# A nanobody at the surface of a Big-1 domain

The starting nanobody lies across several strands of its target, a Big-1 domain-containing protein from Caldilineaceae.

Target sequence: MVTIEVVGRDGRGITGADVQISWSNWTHSTGRTDRNGRVSWNVSGGAGTVYVEGSKVYDGSIWDTVRVHAG

Starting design: QVQLVETGGGLVQAGGSLRLSCAASGNFSGIDIMGWYRQAPGKQRELVAAIKESGATFYADSVQGRFTISRDNAKNAVYLQMNSLTPEDTAVYFCNAFVYNYYGPGRYRFYWGQGTQVTVSS

The two are predicted to dock like this:
Amino acid sequence: MVTIEVVGRDGRGITGADVQISWSNWTHSTGRTDRNGRVSWNVSGGAGTVYVEGSKVYDGSIWDTVRVHAG
Amino acid sequence: QVQLVETGGGLVQAGGSLRLSCAASGNFSGIDIMGWYRQAPGKQRELVAAIKESGATFYADSVQGRFTISRDNAKNAVYLQMNSLTPEDTAVYFCNAFVYNYYGPGRYRFYWGQGTQVTVSS
Repeated sequence: MVTIEVVGRDGRGITGADVQISWSNWTHSTGRTDRNGRVSWNVSGGAGTVYVEGSKVYDGSIWDTVRVHAG
Repeated sequence: QVQLVETGGGLVQAGGSLRLSCAASGNFSGIDIMGWYRQAPGKQRELVAAIKESGATFYADSVQGRFTISRDNAKNAVYLQMNSLTPEDTAVYFCNAFVYNYYGPGRYRFYWGQGTQVTVSS
């Protein structure tokens, strides 16, 4: 299971943010963060690129939980 | 915003061929990845083939060697040539695109078409 946590400049989770992952295996994951700023998928993980509200925020290995900053 | 329109589905006998087309329209700068997913009754949607703006391609094992994906970047279109069809290829085929815009509020977004039915009779 892979979780993306989206935080703002104050370190607090951002609710309702669009999160998209483009995986290196040519698949993708999409969702919106919950009240704690988290969204999860039942996927193995691997190399990929994370987009929040359409902007690239992370590129690399994605395993378990990855914390990203919304802009 | 962005619309994907599939054409080319239909009924064909086993061993036959079909060519699917999908064109993207709307306001955007370009399309990173275009591809085809399919969903058979009672099954999960699966990735069939995809093609990047660079021309790099991916094929699911079940279609490798029988299907060919291509794209026309000037027309923002993707094509799937499906040869040697079998009843197991019967599904609704969905166009998918990862669209980007350098200007305005939208950056990268995934879009889906409405789907086109492909039915392969034995």

Numbering is sequential along each chain, not by an antibody scheme. The binder's framework Leu47 and CDR2 residues Ala50, Lys52, Ala56 and Phe58 surround target Trp26, while its Tyr37, Phe110 and Trp112 meet target His28. In CDR3, Phe98 and Tyr108 rest against target Tyr51, and the backbone hydrogen-bonds to target Gln20 and Gly54.

All structures and binding effects here are computed, and only experiments could confirm them. Each variant is made from the baseline, the best design so far.

## CDR3 and its neighboring loops

Problem: What happens with Ile33Gln/Arg109Tyr, in CDR1 and CDR3?

Solution: The pair is expected to help and becomes the baseline. Ile33 only grazes target Ser22, whereas Gln33 lies against target Trp26 and hydrogen-bonds to its backbone. Tyr109 trades arginine's salt bridges with target Asp18 and Glu53 for a hydrogen bond to the Glu53 backbone and packing against Glu53 and Gly54. Either substitution could be responsible.

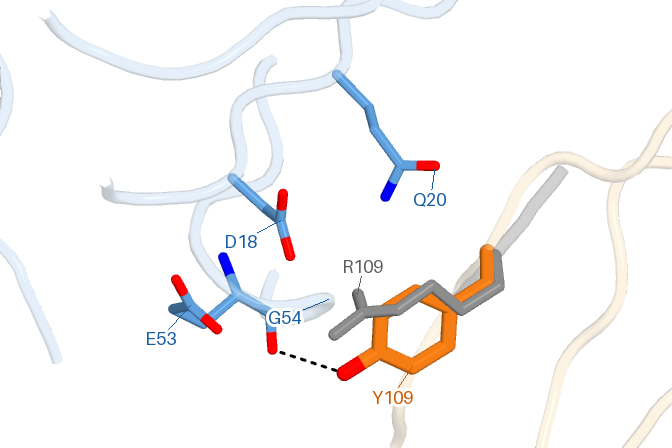
Arg109Tyr is shown with the old side chain gray, the new one orange, and target Asp18, Gln20, Glu53 and Gly54 blue. In every panel, a dashed line is a polar contact in that particular model; the text goes by what most predictions agree on, which may be fewer bonds.

Problem: How does Phe98Gly/Tyr108Pro, within CDR3, fare?

Solution: It is predicted to be very damaging, and no reliable binding pose emerges. Both rings that cover target Tyr51 are removed. Proline also lacks the backbone NH, which may disrupt the bonding of position 108 to target Gln20 and Gly54.

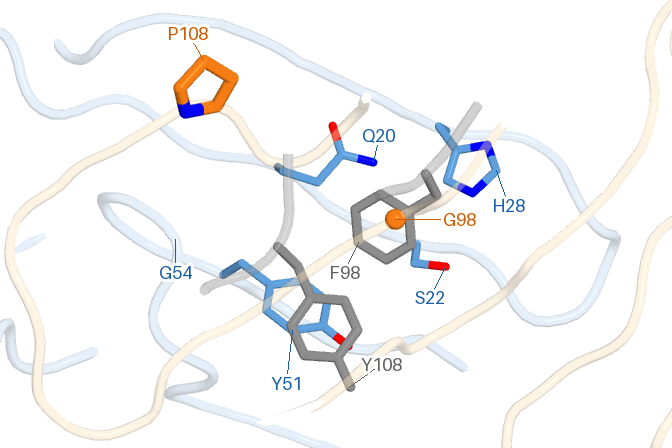
Phe98Gly/Tyr108Pro appears with target Gln20, Ser22, His28, Tyr51 and Gly54.

Problem: What follows from Phe58Val/Arg107Phe, in CDR2 and CDR3?

Solution: The combination is computed to be unfavorable, with an uncertain pose. In the baseline, Phe58 touches target Trp26 and Arg107 hydrogen-bonds to the target Glu53 backbone. Valine offers less surface and phenylalanine's side chain cannot donate that bond, so either may contribute.

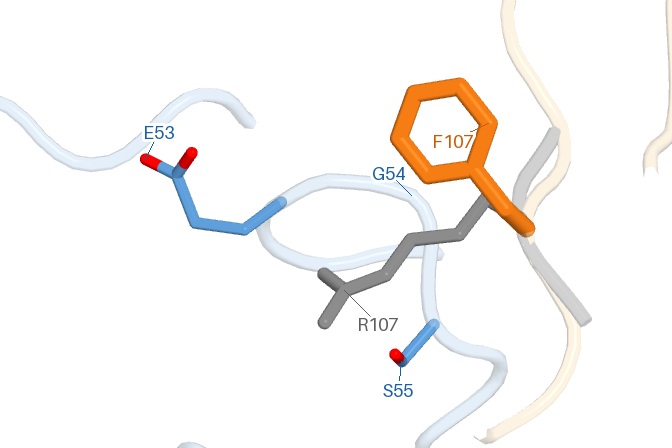
Arg107Phe is drawn beside target Glu53, Gly54 and Ser55.

Problem: And Arg107Lys alone?

Solution: This variant is expected to be a stronger binder and is carried forward. Lysine keeps the positive charge, the bond to target Glu53 and the contact with Gly54, and adds a hydrogen bond to Ser55, a plausible source of the gain. Binder Tyr37 and Trp112 also engage target His28, although Phe98 leaves it and Phe110 leaves target Thr30.

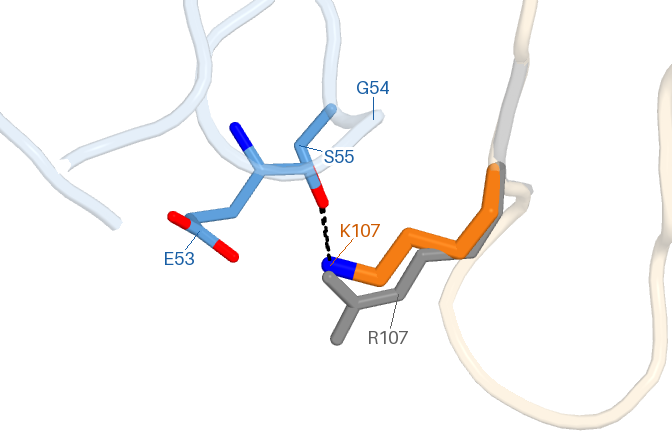
Arg107Lys is shown with target Glu53, Gly54 and Ser55.

## Around target Trp26 and His28

Problem: What does Ala50Phe do in CDR2?

Solution: It is expected to hurt badly, leaving the binder without a trustworthy placement. Alanine's methyl group sits directly against target Trp26, and there is probably no room for a phenyl ring.

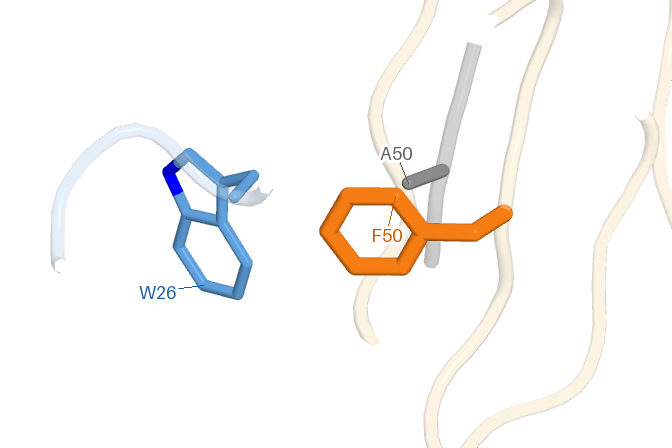
Ala50Phe appears beside target Trp26.

Problem: How does Phe110Leu, in CDR3, compare with the baseline?

Solution: It is predicted to be highly advantageous and is kept. The backbone bond to target Gln20 persists, while side-chain packing moves from Gln20 and His28 to His28 and Thr30. Binder Phe98 gains target Ser22 and His28, though Tyr37 loses target His28 and Ala56 loses target Trp26. Leucine may fit this spot better than a rigid ring, letting Phe98 settle in.

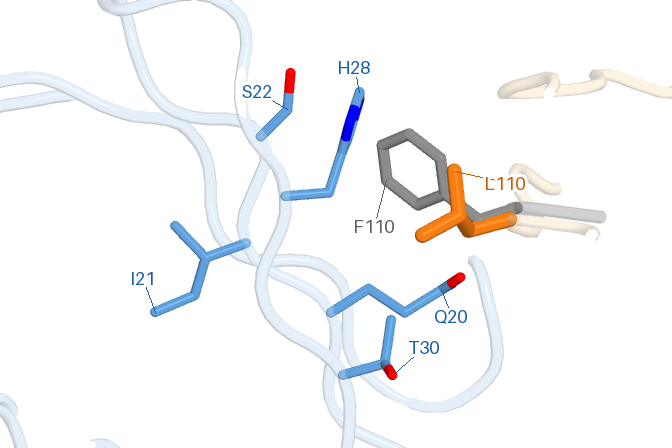
Phe110Leu is drawn among target Gln20, Ser22, His28 and Thr30.

Problem: What is the effect of Gln33Arg in CDR1?

Solution: The result is computed to be strongly unfavorable. Arginine abandons glutamine's hydrogen bond and packing at target Trp26 and lies against His28 instead. Binder Phe98 loses target Ser22 and His28, suggesting that the longer side chain intrudes on its space.

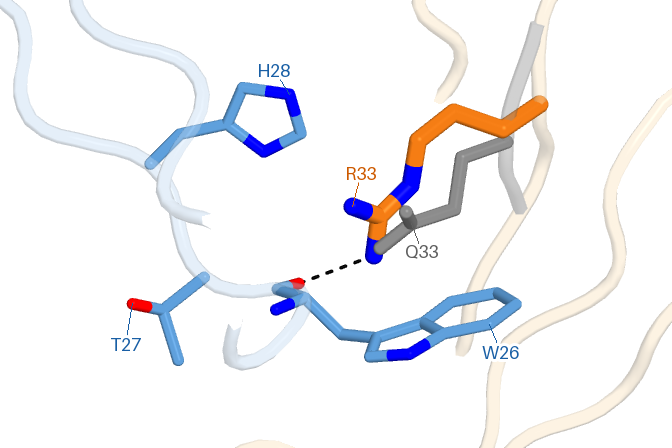
Gln33Arg is shown with target Trp26, Thr27 and His28.

Problem: Phe98Tyr adds a hydroxyl group in CDR3. What results?

Solution: The variant is expected to be a much weaker binder. Phenylalanine touches target Ser22, His28 and Tyr51, but tyrosine retains only His28. Binder Lys107 also loses both hydrogen bonds. The hydroxyl may be hard to accommodate, disturbing the loop.

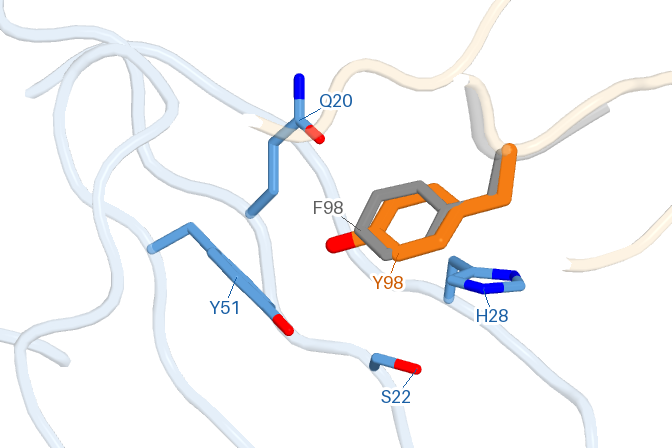
Phe98Tyr appears with target Gln20, Ser22, His28 and Tyr51.

## The rim of the interface

Problem: How does Phe28Ile/Phe58His/Tyr102Arg/Gly106Asp, spanning all three CDRs, perform?

Solution: The set is computed to be favorable, and all four substitutions join the baseline. His58 keeps a ring against target Trp26. Before and after, binder positions 28 and 102 make no lasting contact, and 106 only brushes target Gly54 and Ser55. Binder Gln33 loses its packing against target Trp26. These contacts do not explain the gain.

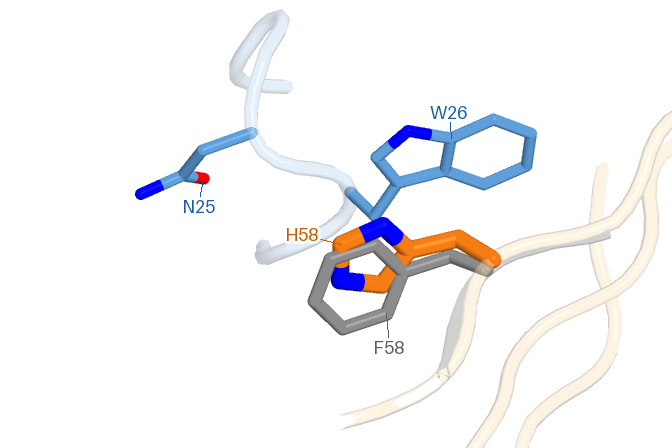
Phe58His is drawn beside target Asn25 and Trp26.

Problem: What about Glu53Tyr in the binder's CDR2?

Solution: It is expected to hurt. Neither side chain steadily touches the target, and binder Gln33 even regains packing against target Trp26, so the contacts leave the cause unclear.

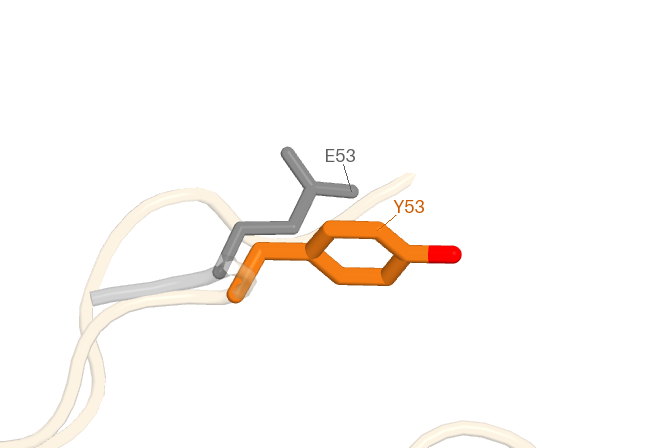
Binder Glu53Tyr is shown with no target residue near enough to draw.

## CDR2 and the end of CDR3

Problem: What does Leu110Val do in CDR3?

Solution: Valine is predicted to be damaging. It keeps leucine's contacts and adds packing against target Gln20, while binder Tyr37 and Trp112 gain hydrogen bonds to target His28 and Thr30, respectively. More contacts need not mean a better fit; perhaps the shorter, beta-branched side chain fills the space less well.

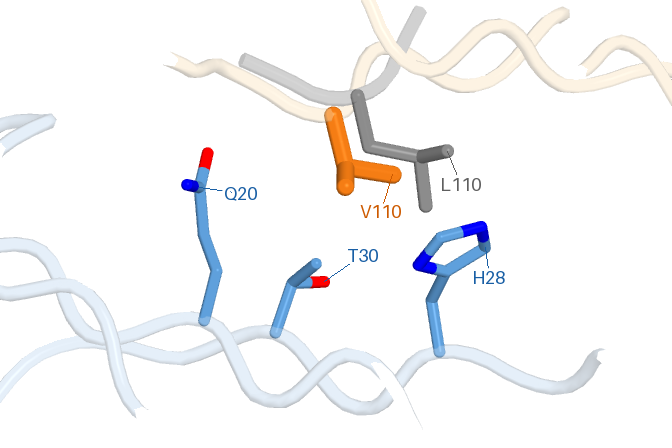
Leu110Val appears with target Gln20, His28 and Thr30.

Problem: How does Lys52Arg/Thr57Leu/Tyr108Trp/Leu110Ile, across CDR2 and CDR3, fare?

Solution: This is expected to be a far weaker binder. Arg52 keeps target Trp26 and adds Ser22 and a bond to the Trp23 backbone, while binder position 57 stays peripheral. However, Trp108 loses the backbone bonds to target Gln20 and Gly54, and Ile110 loses stable contact altogether. Loosened CDR3 anchoring is a likely cause, though no single substitution can be blamed.

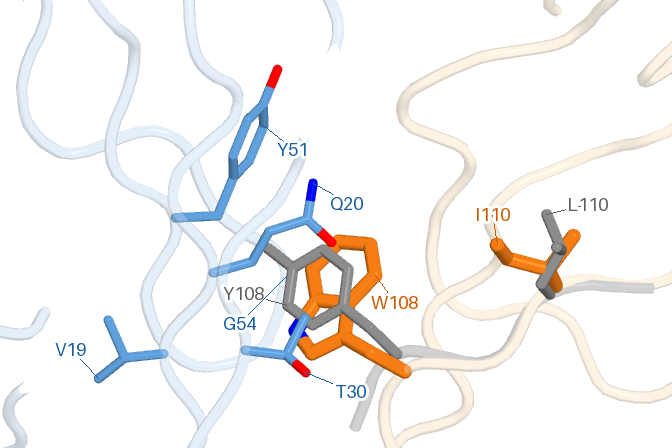
Tyr108Trp/Leu110Ile is shown near target Gln20, Thr30, Tyr51 and Gly54, with the old binder overlaid on the new pose.

Problem: What happens with Thr57Ile alone, in CDR2?

Solution: It is predicted to be tolerated, with essentially no change, and the baseline keeps threonine. Both residues merely skim target Trp26, so the hydroxyl probably contributes little.

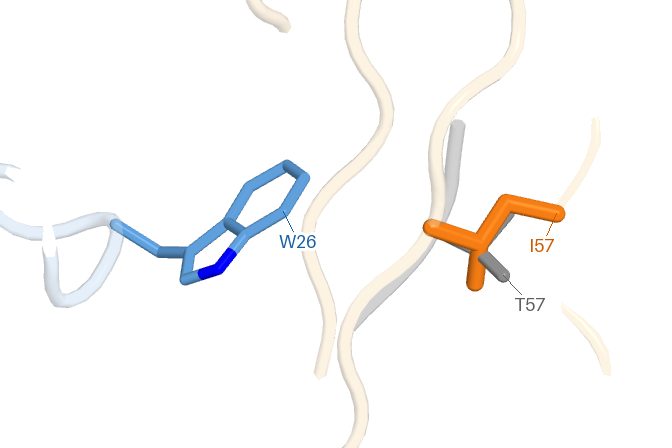
Thr57Ile is drawn with target Trp26.

Problem: What follows from Ile51Pro/Leu110Val, in CDR2 and CDR3?

Solution: The pair is computed to be severely unfavorable and yields no dependable pose. Ile51 hardly reaches target Trp26, while Leu110 rests on target His28 and Thr30. Leu110Val alone costs less, suggesting that proline adds harm, perhaps by distorting the backbone between binder Ala50 and Lys52.

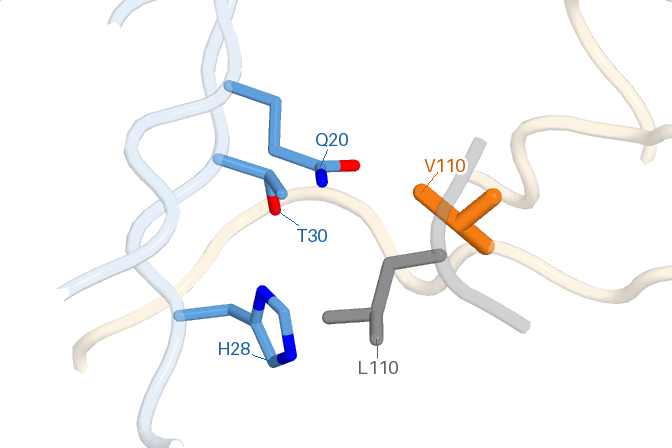
Leu110Val is shown alongside target Gln20, His28 and Thr30.

Problem: And Ile51Val by itself?

Solution: It is expected to be neutral and is not adopted. Like isoleucine, valine makes only glancing contact with target Trp26. Both are hydrophobic and beta-branched, so they probably support CDR2 similarly.

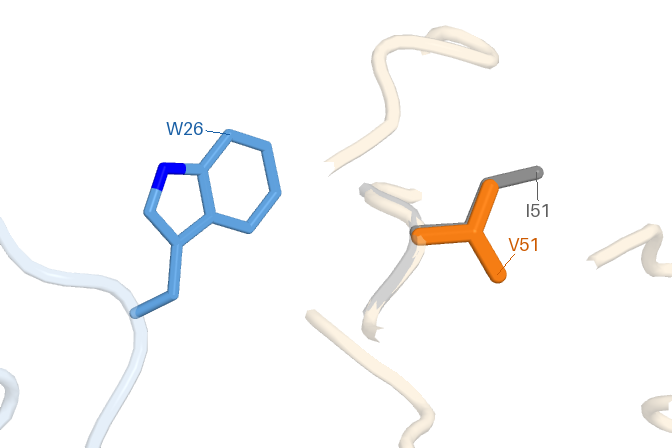
Ile51Val appears beside target Trp26.

Problem: What is the effect of Leu110Asp in CDR3?

Solution: It is predicted to be very damaging. Position 110 loses target Gln20, His28 and Thr30, and the pose shifts. Binder Asp32 gains hydrogen bonds to target Ser22 and Tyr51, but the binder loses its Gln33 hydrogen bond and Leu47 packing at target Trp26, and its Phe98 packing at target Tyr51. A carboxylate probably cannot replace leucine's nonpolar surface here.

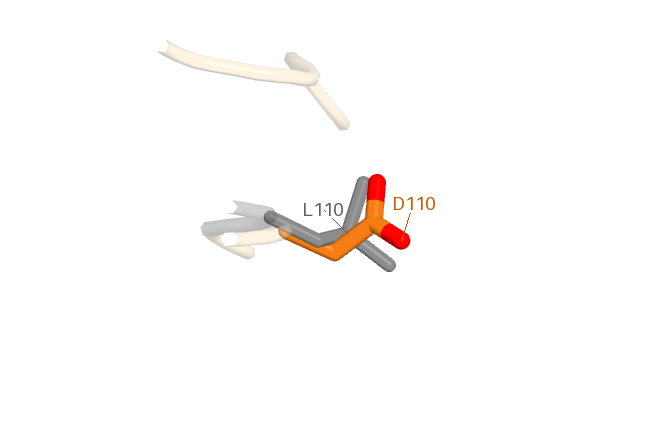
Leu110Asp is shown with the old binder overlaid on the new pose and no target residue near enough to draw.

## The whole interface

The best design carries Phe28Ile/Ile33Gln/Phe58His/Tyr102Arg/Gly106Asp/Arg107Lys/Arg109Tyr/Phe110Leu. It is expected to be a much stronger binder than the starting design, and its interface is modelled with confidence.

Final design: QVQLVETGGGLVQAGGSLRLSCAASGNISGIDQMGWYRQAPGKQRELVAAIKESGATHYADSVQGRFTISRDNAKNAVYLQMNSLTPEDTAVYFCNAFVYNRYGPDKYYLYWGQGTQVTVSS

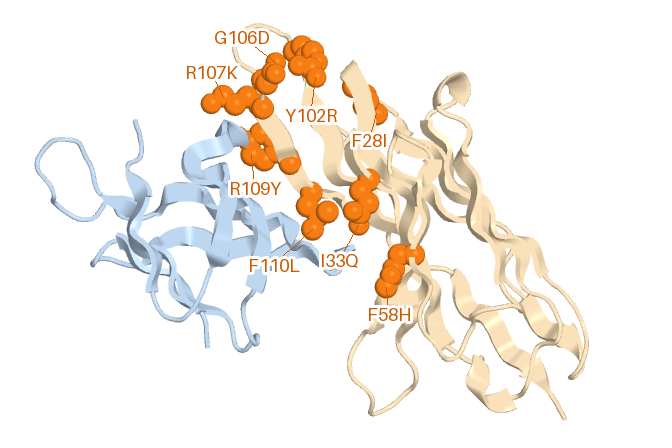
The final complex shows the target in pale blue, the binder in pale orange, and side chains that differ from the start as orange spheres.

Around target Trp26, the predictions favor a close enclosure: binder Leu47, a small Ala50, Lys52 and a ring at 58, with Gln33 bonding to the target backbone. Across target His28, Thr30 and Tyr51, they favor nonpolar side chains of particular shapes, phenylalanine at binder position 98 and leucine at 110. Along target Glu53 to Ser55, they favor Lys107 as a hydrogen-bond donor, accompanied by Tyr109, whose separate contribution is untested. The backbones of binder Tyr108 and Leu110 hold CDR3 against target Gln20.

The predictions argue against a bulky ring at binder position 50, arginine at 33, tyrosine at 53 or 98, and valine or especially aspartate at 110. Proline at 51 or 108 is also suspect, though each appears only in combination.